# Reading side-chain changes in a minibinder against an arylsulfatase

The target is a bacterial arylsulfatase, or possibly one domain of it. Its site consists mostly of loops, with a little strand and a helical stretch alongside.

Target sequence: MAVLKIISETGMFHSACCCTYSEPSTESWYGFLPAVHRRPVSKGKVDFADRSDKINHYITFEVNEGRLKKAVKATVAEYAEKDYILMVSDCVSFSADLARRCRLKVPRVNMTPYGFIEVLSWWNDYIKYE

Starting binder, 92 residues: KKKRRIIVIIKDAKEMLNYYVRILIEDREDDPDDGDGRDEVIREIKSRVKRFKQALEELLKEFGGPNATITITFRIDDDGNFTVEFEITIRD

Predicted complex (target, then binder):
């Protein structure tokens, strides 16, 4: 059994995901960023930095551990090839695609990081929402 | 209240869009003499905001029901700064 945490960062308009596994007990971070800092259009990169000190708003879901691992692998592979394009292929679209692969209901159009979490809280059963 | 949550989402979105507009304009100010680049940036911003407006309208229908409406107004001031204004009506 695993936990998917989706966050909105303070002051950065960034969304990221934290995956917590139980066998073995591990925690990994994933996100999608412009390669040129803060640019709304640039080459994209998958990011693995720990964002736990920047959480402004978050939601957590219980997810099958095998499904989460497969979803992460697929999403990381897909986004390794993508350009970063705000509101099209951005940090929120990464988090949404990961969530969708975990069978969560996600909006069809990119939201802000904050708004994305709000919609997830309306459409899905969650463990915690802050 | 749902109305307060919707207002927070819209204000958050406005702040994000204004932040990115400033970055895009700053990029063009650092480029060589390419005055037409500003018009291209404004066109790109309008396209992005149109998509975002559609997402907000879908969100408001889910959250506020059929009685919720939102109006998004794009503005460019005399200094060329791009801003987005929101008006929202929710009927009970």
């Amino acid at each position: 059994m695993a936990v998917l945490k989706i966050i909105s960062e303070t002051g950065m308009f960034h969304s990221a995901c934290c995956c917590t596994y139980s066998e073995p007990s591990t925690e990994s971070w994933y996100g999608f960023l412009p390669a040129v800092h803060r640019r709304p259009v640039s080459k994209g990169k998958v990011d693995f930095a720990d964002r736990s000190d920047k959480i402004n708003h978050y939601i957590t879901f219980e997810v099958n551990e095998g499904r989460l691992k497969k979803a992460v692998k697929a999403t990381v592979a897909e986004y390794a090839e993508k350009d970063y394009i705000l509101m099209v292929s951005d940090c929120v679209s990464f988090s949404a695609d990961l969530a969708r692969r975990c069978r969560l209901k996600v909006p069809r159009v990119n939201m802000t990081p904050y708004g994305f979490i709000e919609v997830l809280s309306w459409w899905n059963d969650y463990i915690k929402y802050e | 209240k749902k109305k307060r949550r919707i207002i927070v989402i819209i204000k958050d979105a406005k702040e994000m869009l204004n932040y990115y507009v400033r970055i895009l304009i700053e990029d063009r100010e650092d480029d060589p003499d390419d005055g037409d680049g500003r018009d291209e940036v404004i066109r790109e911003i309008k396209s992005r905001v149109k998509r975002f407006k559609q997402a907000l309208e879908e969100l408001l229908k889910e959250f506020g029901g059929p009685n919720a409406t939102i109006t998004i107004t794009f503005r460019i001031d005399d200094d060329g700064n791009f801003t987005v204004e929101f008006e929202i009506t929710i009927r009970d």

The target's loops present F13, R38 to P40, L86 to V88 and P107 to T112, while its helical stretch supplies W122 and W123. The binder meets this surface with two helices. All structures and binding outcomes here are computed, and none has been checked by experiment.

Each trial makes substitutions in the parent, meaning the best binder so far. Residues of the other chain are marked as the target's.

## Trial 1: M16E + E58R

Going by predicted binding, is M16E + E58R something I'd regret ordering?

Result: Probably; predicted binding gets worse. In the parent, M16 on helix 1 nestles among target F13, M87 and T112, and E58 on helix 2 forms a salt bridge with target R108. The variant has no reliable pose. Burying a carboxylate and facing one arginine with another could each be costly, but the pair cannot separate them.

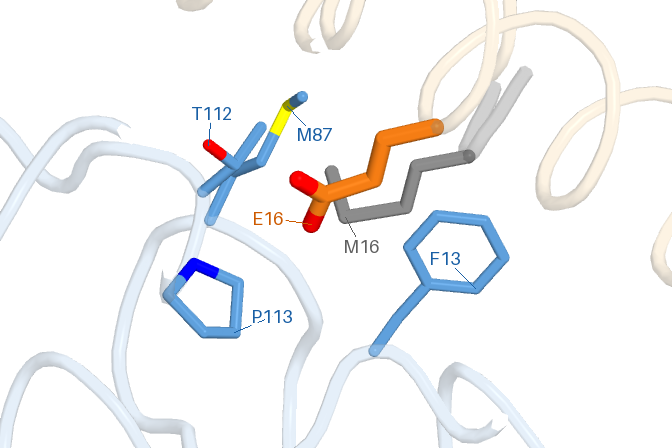
M16E laid onto the parent's pose near target F13, M87 and T112, with the old side chain gray, the new one orange and target residues blue. Dashes in these pictures mark polar contacts in a single prediction; a bond that most other predictions lack is treated as absent in the text.

## Trial 2: A13T

Is predicted binding better after A13T, or not?

Result: Not. It is predicted to be far worse. A13 on helix 1 only grazes target T112, yet the threonine variant cannot be placed with confidence. The branched side chain may crowd a tight space, and threonine also suits helices less well than alanine.

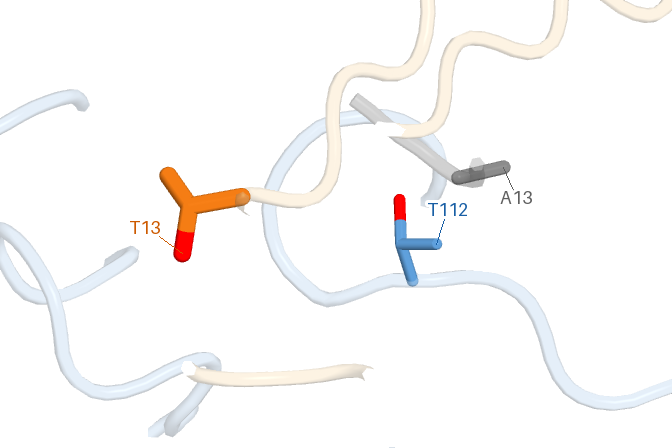
A13T laid onto the parent's pose beside target T112.

## Trial 3: Y20K

Relative to the parent, would Y20K be expected to raise or lower binding?

Result: Lower it, most likely, and by a lot. The Y20 ring on helix 1 rests against target P40 and L86. Lysine offers these nonpolar residues a thin, charged chain in place of a broad face, which may explain why no dependable pose emerges.

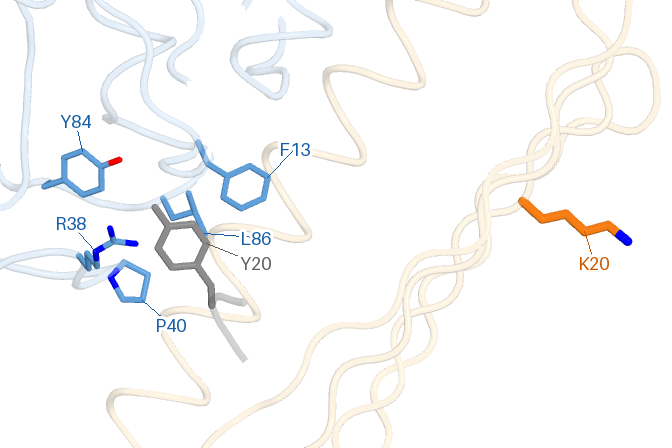
Y20K laid onto the parent's pose near target R38, P40 and L86.

## Trial 4: L24H + R51A

What does L24H + R51A do to predicted binding?

Result: It severely impairs predicted binding. L24 on helix 1 leans on target P40, while R51 on helix 2 skims target M87, V88 and V109. Histidine is more polar than leucine, and alanine gives up most of arginine's reach. The variant's placement is uncertain, and either substitution could be responsible.

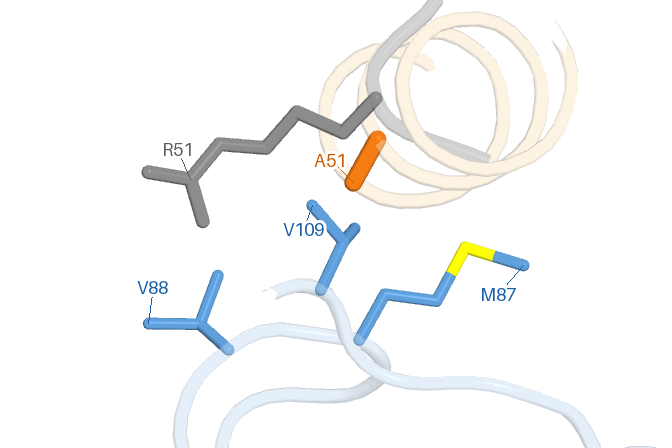
R51A laid onto the parent's pose near target M87, V88 and V109.

## Trial 5: Y20R

Would I regret ordering Y20R, as far as modelled binding goes?

Result: Probably; modelled binding gets far worse, with no trustworthy pose. Arginine's flat tip does not appear to replace tyrosine against target P40 and L86. Together with Y20K, this suggests that positive charge suits the spot poorly, perhaps because target R38 is close.

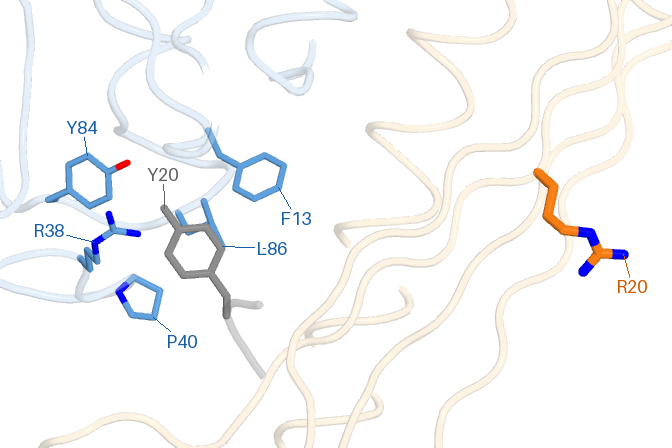
Y20R laid onto the parent's pose near target R38, P40 and L86.

## Trial 6: A13R

Is computed binding better after A13R, or not?

Result: Not. Computed binding is much worse, and the pose is unresolved. Threonine and arginine differ greatly, but both are larger and more polar than alanine. A plausible inference is that position 13 must stay small for helix 1 to sit close to target T112.

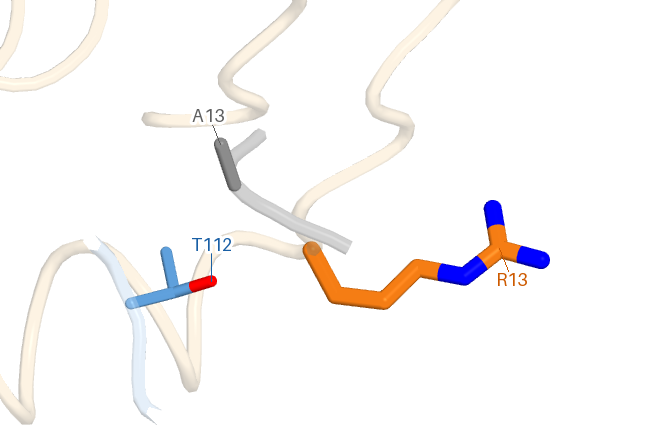
A13R laid onto the parent's pose beside target T112.

## Trial 7: F63W

Would F63W be expected to raise or lower binding relative to the parent?

Result: Neither; it would likely leave binding about unchanged. F63 on helix 2 contacts target W122, and the larger tryptophan also reaches target W123. The binder shifts: V8 moves from target Y114 to W122, and D12 gains contact with target M111 and a hydrogen bond to the target T112 backbone. R5 loses its salt bridge to target E118 and its hydrogen bond to target Y129. The gains and losses may cancel.

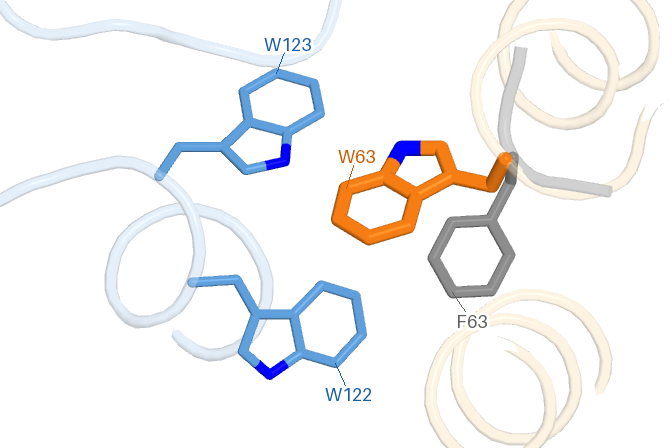
F63W beside target W122 and W123, with the parent laid onto the new pose.

## Trial 8: V8I + M16K

How does V8I + M16K affect predicted binding?

Result: It greatly impairs predicted binding, leaving no credible pose. On helix 1, V8 touches target Y114 and M16 lies among target F13, M87 and T112. Isoleucine is a modest enlargement, so the charged lysine is the likelier culprit, though neither is tested alone.

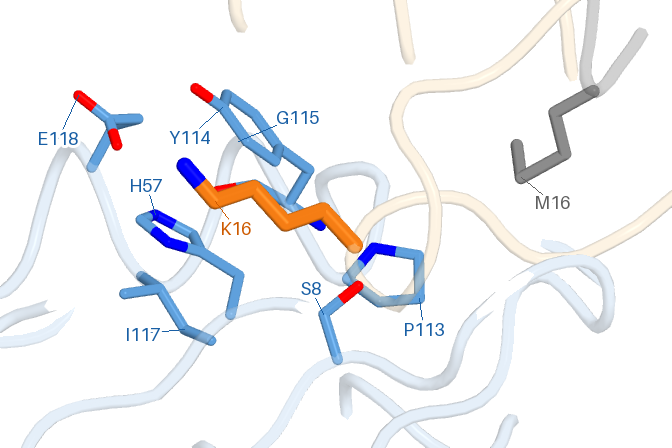
M16K laid onto the parent's pose, with target residues including P113, Y114, G115 and E118.

## Trial 9: R51L

Judging by predicted binding, is R51L an order I'd regret?

Result: Not really; predicted binding is about the same. Arginine only brushes the target, whereas leucine settles against target M87. M16 gains contact with target L86, but F52 loses target M111. The charge at position 51 seems dispensable, and the starting design remains the parent.

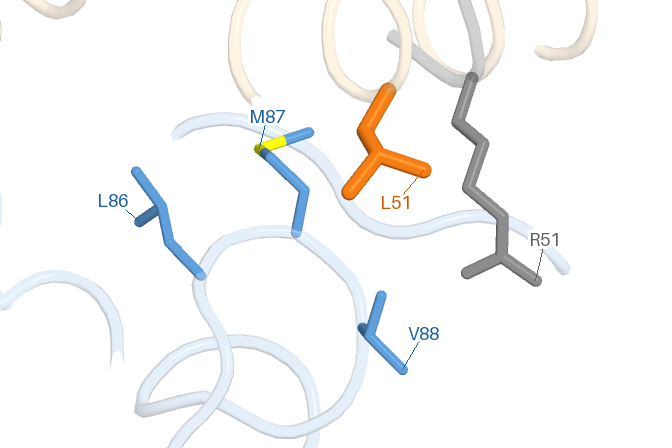
R51L beside target L86, M87 and V88.

## Trial 10: I9P + D27A

After I9P + D27A, is modelled binding better, or not?

Result: Not. Modelled binding is far worse, and the binder finds no convincing placement. I9 fits against target Y114, G115, E118 and W122, while D27, further along helix 1, forms a salt bridge with target R39. Proline can disrupt the helix and alanine removes the charge, so both may contribute.

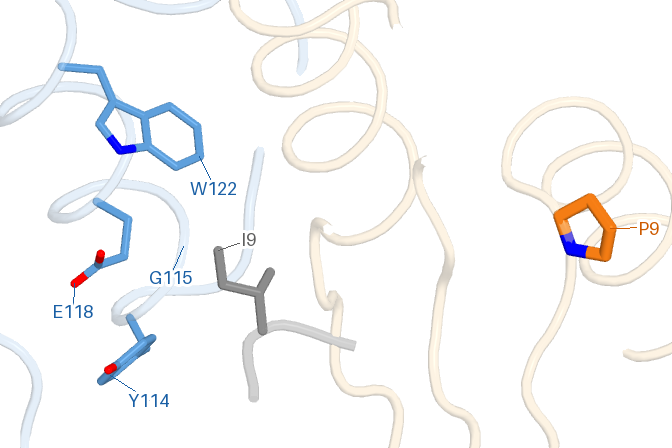
I9P laid onto the parent's pose near target Y114, G115, E118 and W122.

## Trial 11: F52I

Compared with the parent, should F52I be expected to raise or lower binding?

Result: Neither; binding would likely stay much the same. F52 on helix 2 spans target M87 and M111, and isoleucine keeps only M87. The salt bridge from E58 to target R108 also disappears. Neither lost contact seems essential here, and the parent is kept.

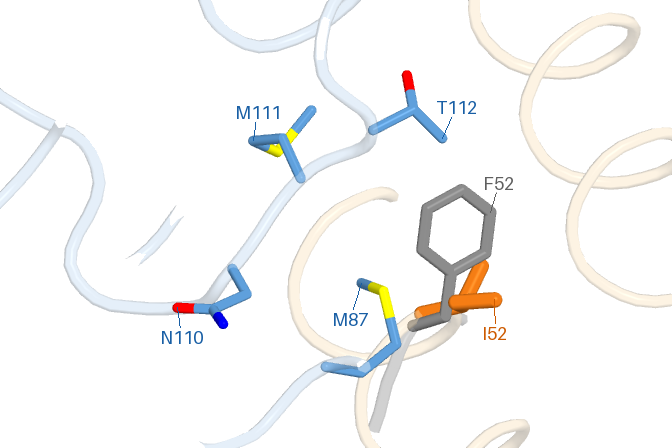
F52I near target M87, M111 and T112.

## Trial 12: D12L + M16L

What does D12L + M16L do to computed binding?

Result: It sharply impairs computed binding, and the pose becomes unreliable. Leucine cannot make the hydrogen bond from D12 on helix 1 to target T112. At position 16 it stays nonpolar, but may fit among target F13, M87 and T112 less easily than flexible methionine. The two effects remain entangled.

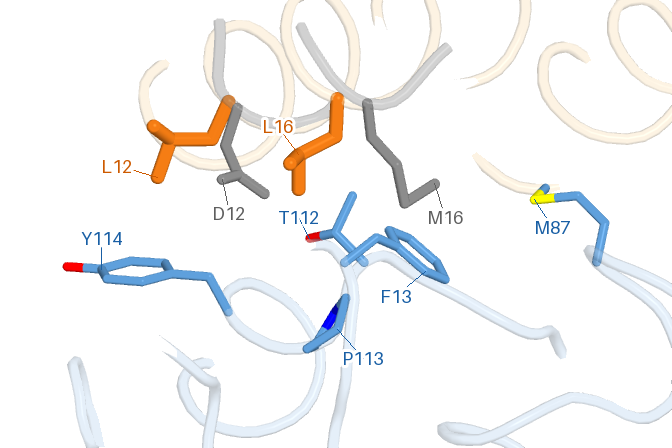
D12L + M16L near target F13, M87 and T112.

## Trial 13: I23Q + L24Y

In terms of predicted binding, is I23Q + L24Y something I'd regret ordering?

Result: No, it greatly improves predicted binding and becomes the parent. On helix 1, I23 only skirts target R38, R39 and P40, whereas the longer glutamine lies against target P40 and L86. Position 24 does the reverse: leucine rests on target P40, but tyrosine just grazes target P40 and V41.

The binder shifts, bringing V8 to target W122 and D12 to target M111 and the T112 backbone. R5 lets go of target E118 and Y129, and V8 leaves target Y114. F63W produces these same exchanges without benefit, so the fit near target P40 and L86 may be what counts. Neither substitution can be credited alone.

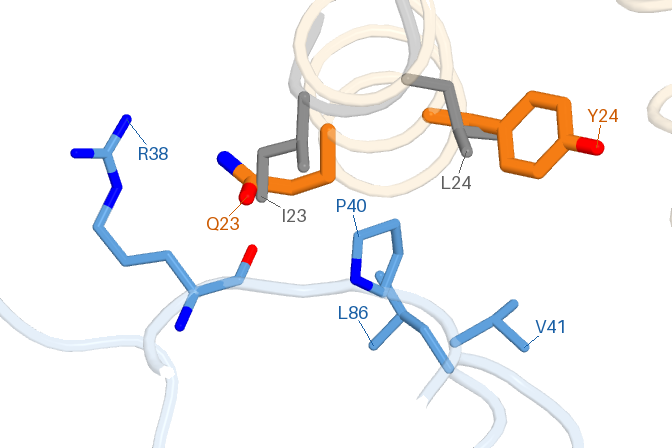
I23Q + L24Y near target R38, P40, V41 and L86, with the previous parent laid onto the new pose.

## Trial 14: F63Y

Is predicted binding better after F63Y, or not?

Result: Better, yes, in the prediction, and F63Y joins I23Q + L24Y in the parent. In the shifted pose, F63 touches target W122 and W123. Tyrosine keeps the ring against W122 and hydrogen-bonds to W123. R48 on helix 2 also regains contact with target M87 and its hydrogen bond to the target L86 backbone. Since tryptophan brings no gain in the earlier parent, a well-placed hydroxyl may matter more than ring size.

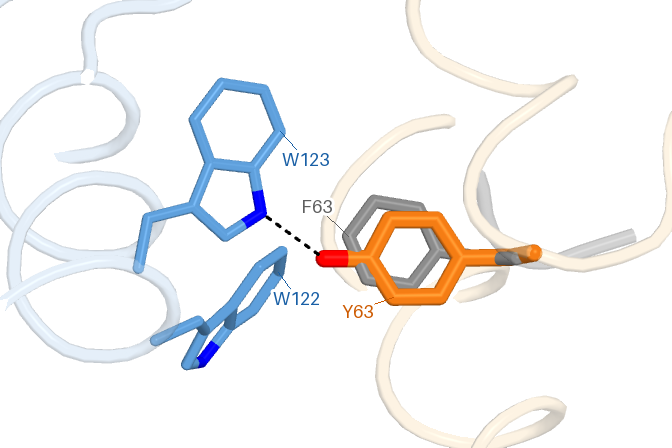
F63Y beside target W122 and W123.

## Trial 15: G37F + R51E

Relative to the parent, would G37F + R51E be expected to raise or lower binding?

Result: Most likely lower it, and steeply. Neither helix 2 residue has a lasting target contact in this parent, so lost contacts do not explain the result, and the variant has no dependable pose. A bulky ring or reversed charge might disturb the binder's own structure.

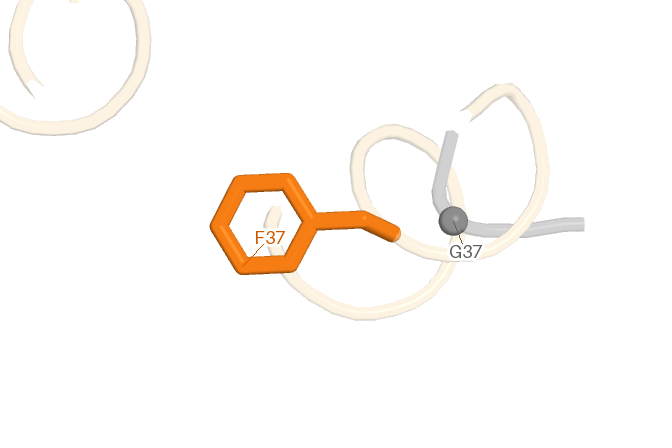
G37F laid onto the parent's pose, with no target residue near enough to draw.

## Trial 16: I9M + D12Q

What effect does I9M + D12Q have on modelled binding?

Result: It badly impairs modelled binding, leaving the pose uncertain. I9 now rests on target W122. D12 sits against target M111 and T112, hydrogen-bonding to the T112 side chain and the backbones of T112 and G115. Longer, neutral glutamine may fit that network poorly, but methionine could also be at fault.

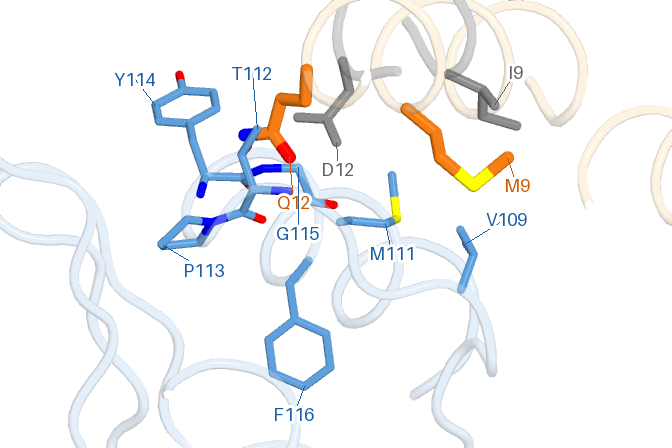
I9M + D12Q laid onto the parent's pose near target M111, T112 and G115.

## Trial 17: I9M + V41T

Would I regret ordering I9M + V41T, given its predicted binding?

Result: Probably; predicted binding gets far worse, without a reliable pose. The binder's V41 on helix 2 makes no persistent target contact. I9M recurs from the previous trial, hinting that compact isoleucine suits target W122 better, although a polar threonine might also unsettle the binder's fold.

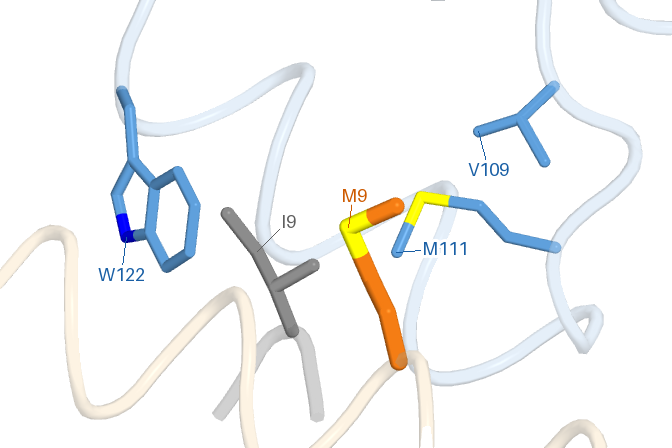
I9M laid onto the parent's pose near target V109, M111 and W122.

## Trial 18: G64Q

Is computed binding better after G64Q, or not?

Result: Not. Computed binding is worse. Neither glycine nor glutamine holds a target contact from this loop just past helix 2. Elsewhere, E15, Y24 and R48 pick up target T112, V41 and I85, respectively. R48, however, loses target M87 and its hydrogen bond to the target L86 backbone, and E62 loses target W123. Glycine may allow a turn that keeps helix 2 seated.

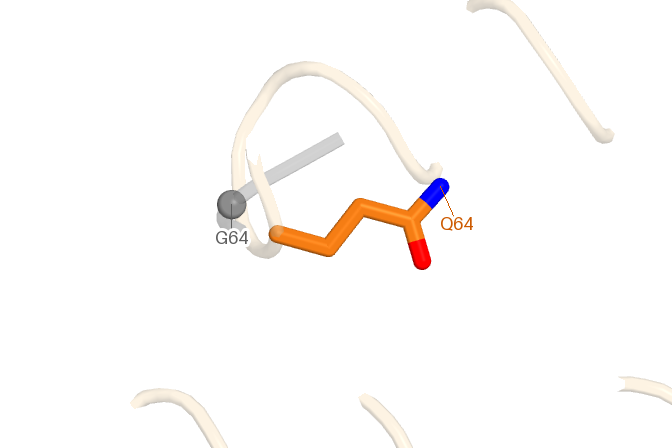
G64Q, with no target residue near enough to draw.

## Trial 19: M16E + A55F

Would M16E + A55F be expected to raise or lower binding against the parent?

Result: Lower it, most likely by a wide margin. M16 is surrounded by target F13, L86, M87 and T112, and A55 on helix 2 sits against target V109. The variant cannot be placed reliably. Glutamate brings charge into a largely nonpolar patch and phenylalanine may be too large, so either could be responsible.

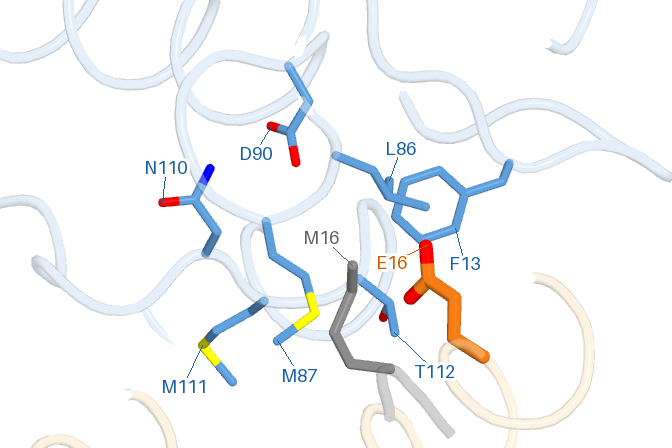
M16E laid onto the parent's pose near target F13, L86, M87 and T112.

## What this target wants from a binder

The best design carries I23Q + L24Y + F63Y. Its predicted binding is far better than the starting design's, and its interface is modelled with confidence.

Final sequence: KKKRRIIVIIKDAKEMLNYYVRQYIEDREDDPDDGDGRDEVIREIKSRVKRFKQALEELLKEYGGPNATITITFRIDDDGNFTVEFEITIRD

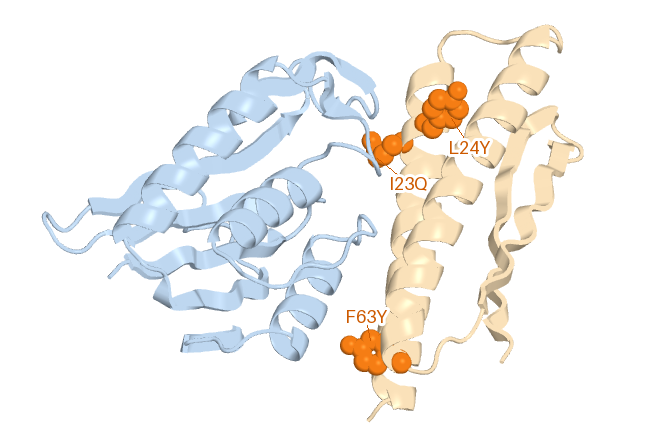
The final complex, with the target pale blue, the binder pale orange and side chains that differ from the start as orange spheres.

The predictions favor a nonpolar center: M16, Y19 and Y20 cover the patch formed by target F13, L86 and M87, while F52, A55 and L59 gather around target V109. At one end, they favor Q23 with Y24 near target P40. At the other, R5, V8 and I9 meet target W122, and Y63 offers a ring to W122 and a hydrogen bond to W123.

The favored design also keeps short, acidic D12 at target T112 and G115, D27 opposite target R39, and R48 at the target L86 backbone, though none is tested alone. In the starting design, leucine is tolerated at 51, isoleucine at 52 and tryptophan at 63.

The predictions argue against enlarging A13, putting positive charge at 20, or swapping G64 for glutamine. They also caution against replacing I9, D12 or M16, especially with a charge at 16, although that evidence comes entirely from paired substitutions.